# Side-chain changes in a minibinder for a bacterial sigma factor

The target was an RNA polymerase sigma factor from Paenibacillus, or possibly one domain of it. Sigma factors direct bacterial RNA polymerase to promoters. The site was a mostly helical surface where aromatic and aliphatic side chains lay among charged ones.

Target sequence: MEQWFYFIRSPLDDLDETIQELVYRSFYQFVYRDINFMVRDHALTEDIIQDAFMKAITKGPKMQTDTNIPAWIKLITRNTALDYLRKLKRDRQIFAEPFVNISDMALDEVSVASMVESKERDEMLHQAIDELKSEYRTILLLFYMEGKSYREICRELNMTESVLTQRLARARKKLLQHFLRKWTDDNE

Starting minibinder, 88 residues: GKSVKEQLEEVLERAQKAAAEALKNGEEIPDEEIELAVLVLFMLDRGPSEELAQKFKEALEKLEKGEFTQEEAEKLEEDAMKEIRKAN

Backbone model:
Amino acid sequence: MEQWFYFIRSPLDDLDETIQELVYRSFYQFVYRDINFMVRDHALTEDIIQDAFMKAITKGPKMQTDTNIPAWIKLITRNTALDYLRKLKRDRQIFAEPFVNISDMALDEVSVASMVESKERDEMLHQAIDELKSEYRTILLLFYMEGKSYREICRELNMTESVLTQRLARARKKLLQHFLRKWTDDNE
Amino acid sequence: GKSVKEQLEEVLERAQKAAAEALKNGEEIPDEEIELAVLVLFMLDRGPSEELAQKFKEALEKLEKGEFTQEEAEKLEEDAMKEIRKAN
């Protein structure tokens, strides 16, 4: 299991086809959740993983011996996902935010007593995350799922701490607004 | 007693009630309340330690008294991030 990380250090030609397939499947399983969280599109996730795998295999034999391989793999795949998202943003040139107008909804009382089950909460959280811009989802992943510091996130996303602080605060507000709206809608 | 998940669900429920009251009064929700609610939402998925869950409960009690500060929110967030890093 953990041994598959070290096969990334080997030139592809040195691995037989059975091991190459095992390494790809292990790589896929290792990164799928994070990338799908970012892009929320199964087909795009698969394209990103395939591209990221080829990058990892190309760069892997040149790694320094003390490299944290799991962290390095996650960095390559996230950077690949970000490149895809930047390309999609340029191609569309349109929506920075969902077109759903939250201000037009009359927010009745948010009924905490109507939260029925944790399964429904998790589904609402998932849906709320889906309504965020990809940049907000990426920031939330790095901060809350990976536990990265502000400095680490700034380095990965090429932004200042001042910008990150503002973006993270906005991402939290948007997430909570979307979550609370969905909770209210379920109880109608 | 109650499981860690049940304790956090109570924290979330009470934090959401406080946010609903702020909205009824035409008030903005303070940043520290937003940070607490969002932090609990993500930690419910992960299953935090009993120690962290107790800190969330204490944070909520301070919030309800109007005593929860931005510095305390940042410290709680740091404690949560330590658990996330350790588990990763």

All structures and binding outcomes here were computed by a predictive model rather than measured. Each candidate was made from, and compared with, the best design so far, called the reference.

## 1. Ala87Ser

Ala87Ser was predicted to be harmless, but no improvement. Neither side chain made steady contact with the target from this spot at the end of binder helix 4, and the starting design remained the reference.

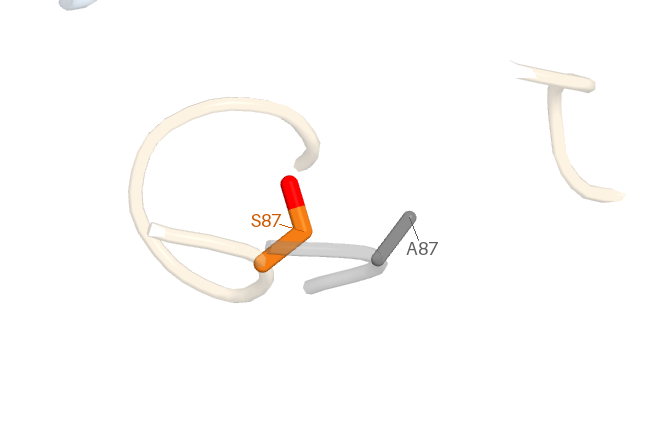
Ala87Ser, with the old side chain gray and the new one orange; target residues, blue in other close-ups, were too distant to draw. Dashes in these pictures mark polar contacts in a single prediction; only those that persist from model to model count as bonds in the text.

## 2. Leu23Ile

Leu23Ile was level with the reference by the score and was not kept. Neither isomer engaged the target steadily from helix 1. Elsewhere, binder Phe42 lost its contact with target Met145, at no evident cost.

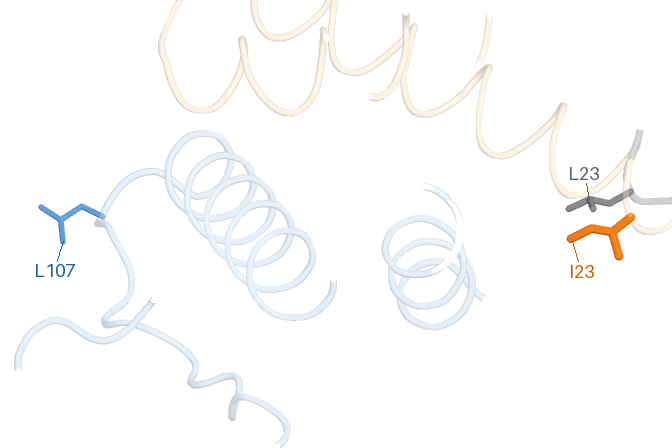
Leu23Ile, shown with target Leu107.

## 3. Glu13Leu

Glu13Leu was predicted to bind about as well as the reference. The helix 1 glutamate had no steady partner, and leucine only grazed target Trp183, perhaps burying too little surface to matter. Glutamate stayed.

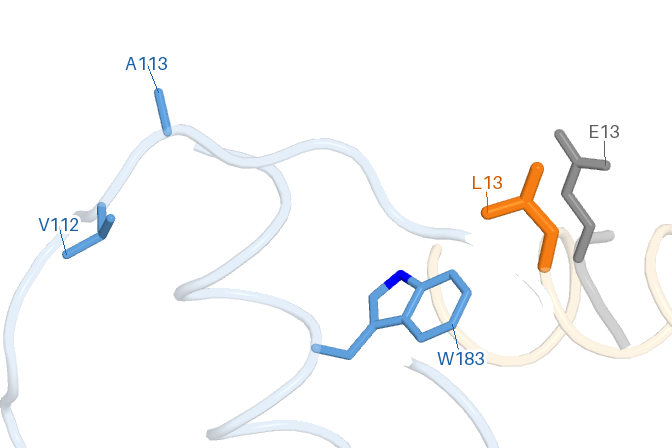
Glu13Leu, with target Val112, Ala113 and Trp183.

## 4. Asp45Asn

Asp45Asn, in helix 2, was predicted to be tolerated, without gain. Aspartate had brushed target Arg33 and Met145, whereas the neutral amide hydrogen-bonded to target Asp122 and rested against Leu125. Lost contacts elsewhere, including binder Leu12 with target Arg121, may have offset this. The change was dropped.

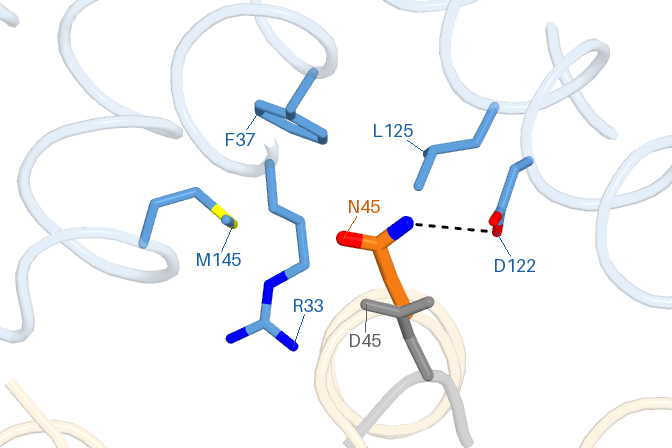
Asp45Asn among target Arg33, Phe37, Asp122, Leu125 and Met145.

## 5. Glu72Asp

Glu72Asp was predicted to bind better and became the reference. It shortened a helix 4 side chain while preserving its charge. Neither version touched the target steadily, so the contacts did not explain the gain.

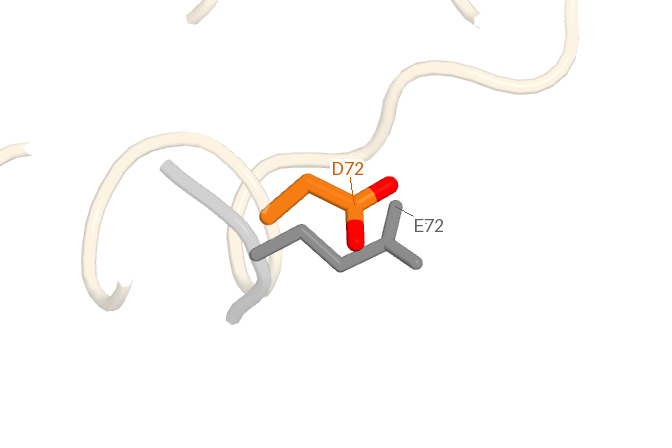
Glu72Asp, with no target residue near enough to draw.

## 6. Leu12Asp

Leu12Asp was predicted to be advantageous and was carried forward. In the reference, this helix 1 leucine lay against target Phe179 and Trp183; aspartate just reached Arg121. The binder shifted, bringing its Gln16 onto target Phe179 and separating its Lys5 from the similarly charged target Arg121. The benefit may have come from this repositioning more than from the aspartate's own contact.

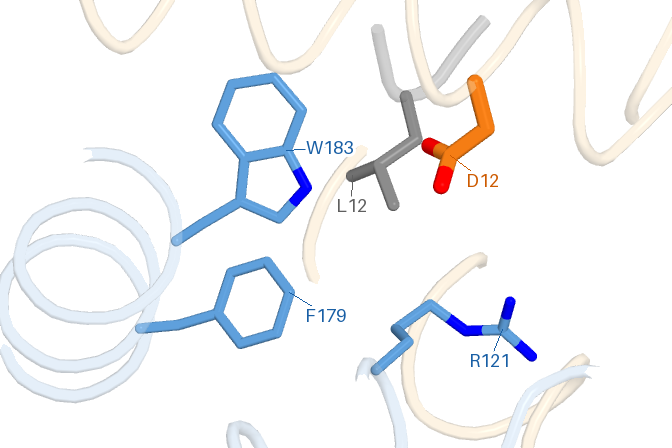
Leu12Asp, with target Arg121, Phe179 and Trp183.

## 7. Ala87Ser

Ala87Ser, tried on the updated reference, was predicted to be neutral. Alanine had no steady partner and serine only skimmed target Arg33, so the small hydroxyl seemed to add little. The reference stood.

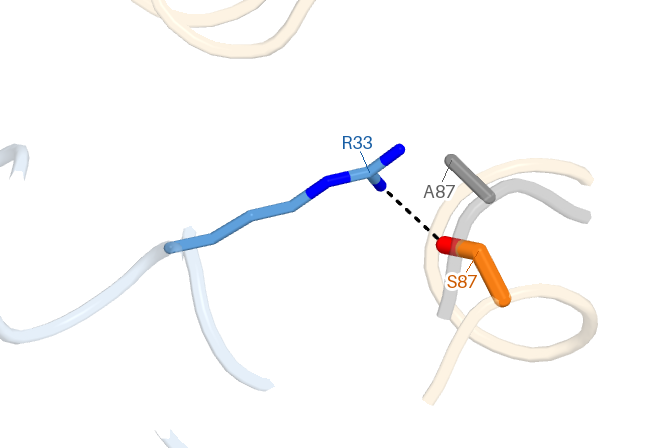
Ala87Ser beside target Arg33.

## 8. Leu41Trp

Leu41Trp was predicted to be severely damaging and was discarded. The helix 2 leucine had nestled among target Arg121, Leu125 and Phe179. Tryptophan kept the latter two, left Arg121 and reached Leu175 and Leu176.

Although some contacts formed elsewhere, binder Ala37 lost target Leu176, and binder Phe42 lost target Ile129 and Leu175. The bulky ring probably crowded its neighbours out of their hydrophobic seats.

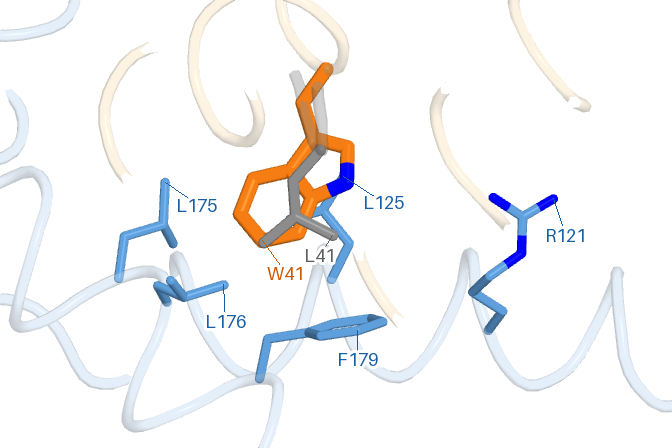
Leu41Trp among target Arg121, Leu125, Leu175, Leu176 and Phe179.

## 9. Leu44Glu

Leu44Glu was predicted to bind far worse, so leucine stayed. Both side chains leaned on target Arg121 from helix 2, and glutamate even added a salt bridge to it. However, binder Phe42 lost target Ile129, and binder Asp45 lost the contacts it by then had with target Asp122 and Leu125. The ion pair probably could not repay the disturbed packing and the cost of stripping water from a charge.

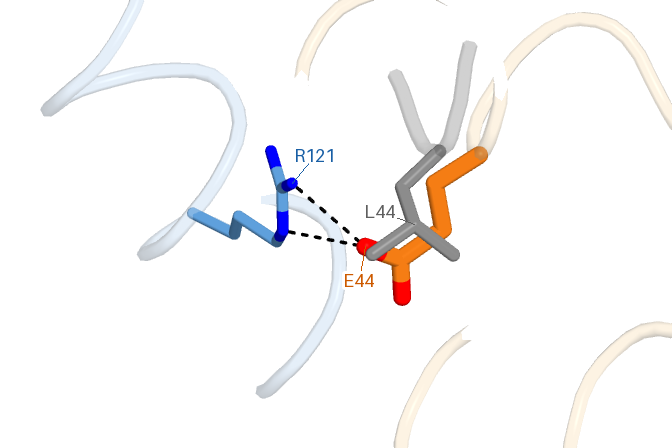
Leu44Glu beside target Arg121.

## 10. Lys17Ala

Lys17Ala was about equal by the score and was not adopted. Lysine and alanine both met target Trp183 from helix 1, suggesting that this contact needed neither a long chain nor a positive charge.

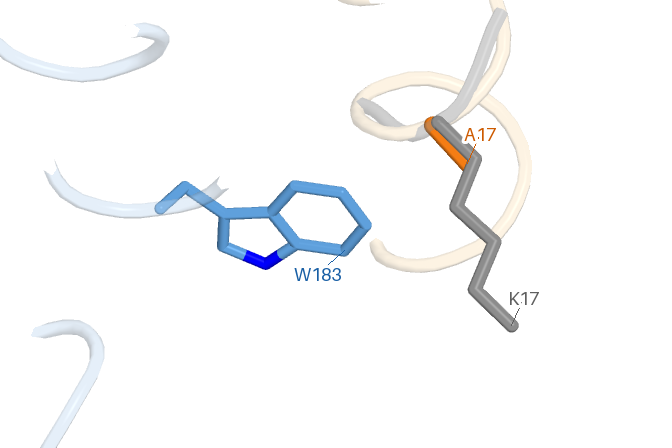
Lys17Ala next to target Trp183.

## 11. Asp12Leu/Ala37Ile/Ala87Ser

Asp12Leu/Ala37Ile/Ala87Ser was superior by the score, and all three changes entered the reference. The restored Leu12 only brushed target Arg121, as aspartate had, and binder position 87 had no steady contact either way. In helix 2, Ile37 sat against target Leu176, like the alanine before it. Binder Glu9 also gained a hydrogen bond to target Ser118.

A fuller hydrophobic fit from isoleucine was a plausible reason, but that change was never tried alone and could not be given the credit.

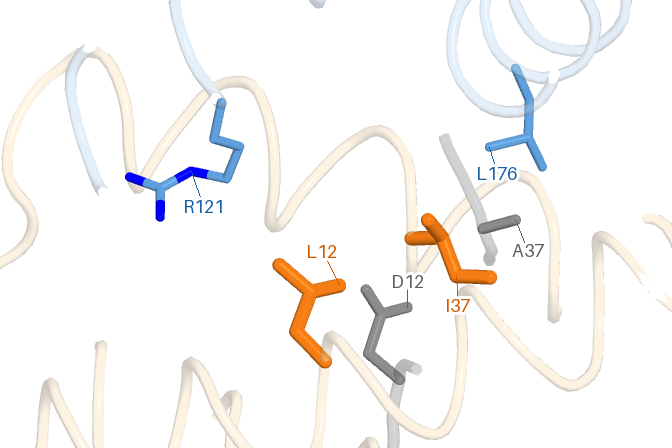
Ala37Ile and Asp12Leu, with target Arg121 and Leu176.

## 12. Glu35Asp

Glu35Asp was predicted to be harmless, leaving the reference as it was. The shorter acid in helix 2 preserved both the packing and the salt bridge with target Arg172, so either length appeared to serve. Binder Glu9 lost its hydrogen bond to target Ser118 without an evident penalty.

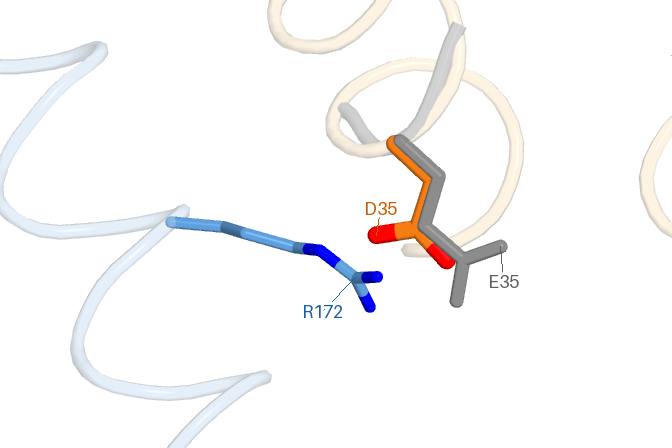
Glu35Asp beside target Arg172.

## 13. Leu23Asn/Glu35Met/Phe42Arg

Leu23Asn/Glu35Met/Phe42Arg was predicted to be very harmful and was rejected. Asn23 gave up the contact that leucine now made with target Gln177. Met35 still lay along target Arg172 but could not form glutamate's salt bridge. Phe42 had occupied a hydrophobic pocket of target Ile129, Leu140, Tyr144 and Leu175. Of these, arginine kept only Tyr144, hydrogen-bonding to its backbone, and also touched Met145.

New salt bridges elsewhere did not compensate. Vacating the pocket was a likely cause, though the three effects could not be separated.

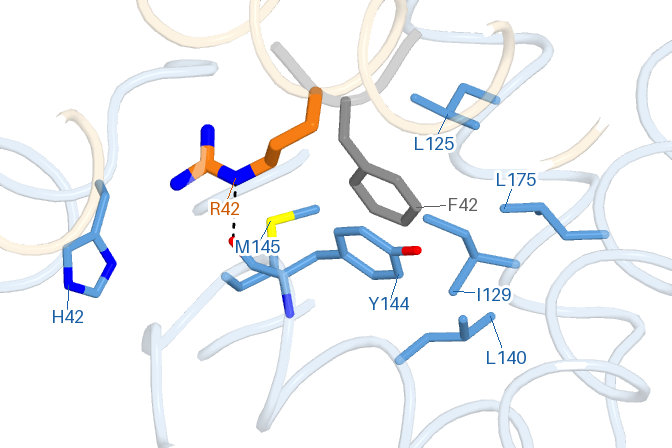
Phe42Arg, with target residues including Ile129, Leu140, Tyr144, Met145 and Leu175.

## 14. Lys5Glu/Asp45Ala/Glu77Asp

Lys5Glu/Asp45Ala/Glu77Asp was predicted to bind much like the reference and was set aside. Glu5 lost lysine's faint touch on target Ser118. In helix 4, Asp77 lost glutamate's contact with target Phe143 and its salt bridge to Arg172.

Binder Asp45 had lain against target Phe37, Asp122 and Leu125 and paired with Arg40; alanine retained only Phe37. Relief of the repulsion between binder Asp45 and target Asp122 may have balanced these losses.

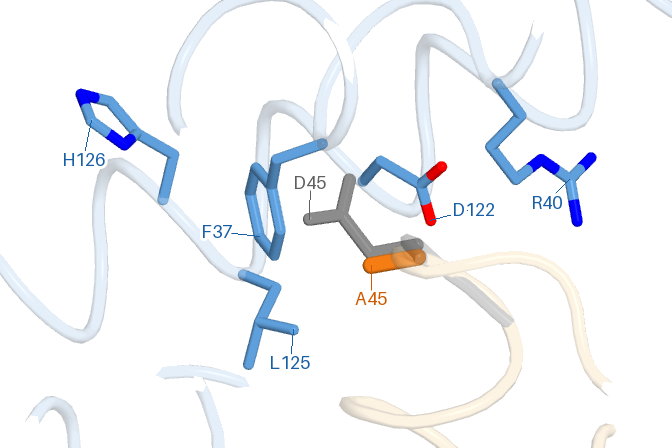
Asp45Ala among target Phe37, Arg40, Asp122, Leu125 and His126.

## 15. Ala20Val

Ala20Val was inferior by the score, so alanine remained. It had lightly touched target Leu180 and Thr184, while valine pressed against Trp183 and Thr184. Despite gains elsewhere, binder Glu13 and Lys17 lost target Trp183, and binder Leu23 lost target Gln177. The branched side chain may have nudged this stretch of helix 1 out of place, and valine also suits helices less well than alanine.

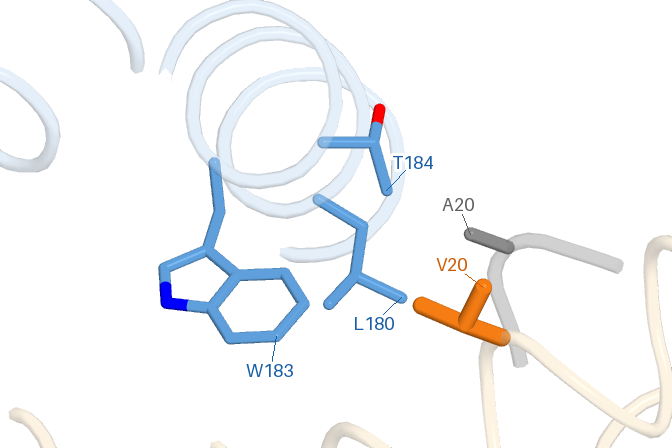
Ala20Val, with target Leu180, Trp183 and Thr184.

## 16. Lys17Leu/Leu39Phe/Asp45Thr

Lys17Leu/Leu39Phe/Asp45Thr was predicted to be tolerated but no better, and was not kept. Leu17 and Phe39 retained their predecessors' target partners, Trp183 and Tyr144 respectively. Thr45 touched only target Asp122, shedding both the repulsion and the salt bridge to Arg40. Helix 2 gained contacts with target Met145 while helix 4 lost some with target Tyr144 and Arg172, possibly an even trade.

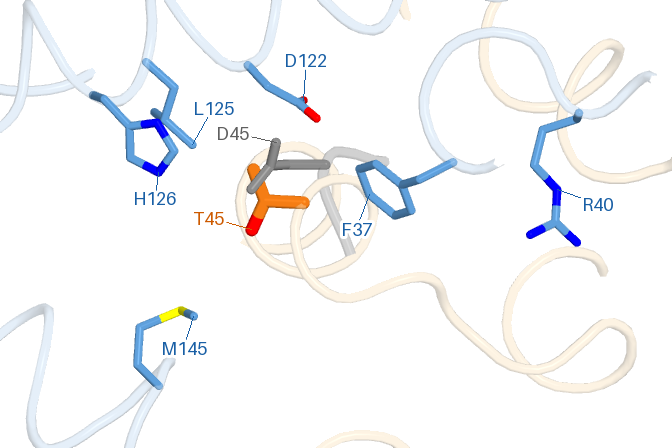
Asp45Thr, with target residues including Phe37, Arg40, Asp122 and Leu125.

## The best design

The best design was candidate 11, which differed from the start by Ala37Ile/Glu72Asp/Ala87Ser. It was predicted to bind far better than the start, with a confidently modelled interface.

Final sequence: GKSVKEQLEEVLERAQKAAAEALKNGEEIPDEEIELIVLVLFMLDRGPSEELAQKFKEALEKLEKGEFTQEDAEKLEEDAMKEIRKSN

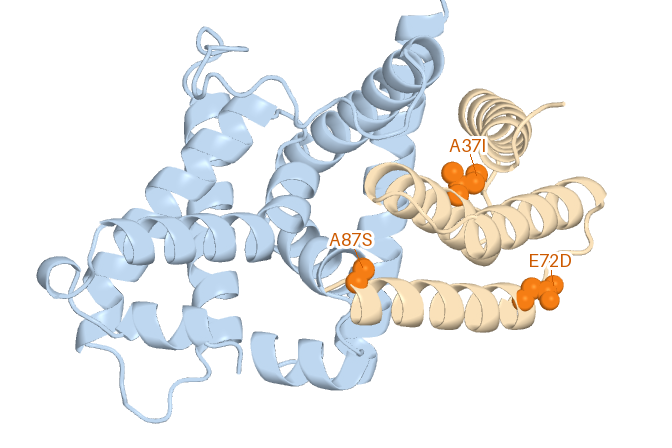
The whole final complex, with the target pale blue, the binder pale orange and side chains that differ from the start as orange spheres.

## What this target wants from a binder

The predictions favored a closely fitted hydrophobic face on binder helix 2. Phe42 filled the pocket by target Ile129 and Leu175, Leu41 met target Leu125 and Phe179, and Leu44 lay along target Arg121. Binder Ile34 and Ile37 covered target Leu176, while binder Val38 and Leu39 covered target Tyr144.

Around this core, binder acids at positions 9 and 35 paired with target Arg121 and Arg172, and either acid served at 35. Helix 1 lay against target Trp183, with alanine preferred over valine at binder position 20. Binder Met81, Ile84, Arg85 and Asn88, never varied, held the target from Phe143 to Gly147. Binder positions 17 and 45 accepted varied side chains.

The predictions argued against much greater bulk at binder position 41, a negative charge at 44 and, less certainly, arginine at 42. They favored preserving the existing packing over adding a contact at its expense.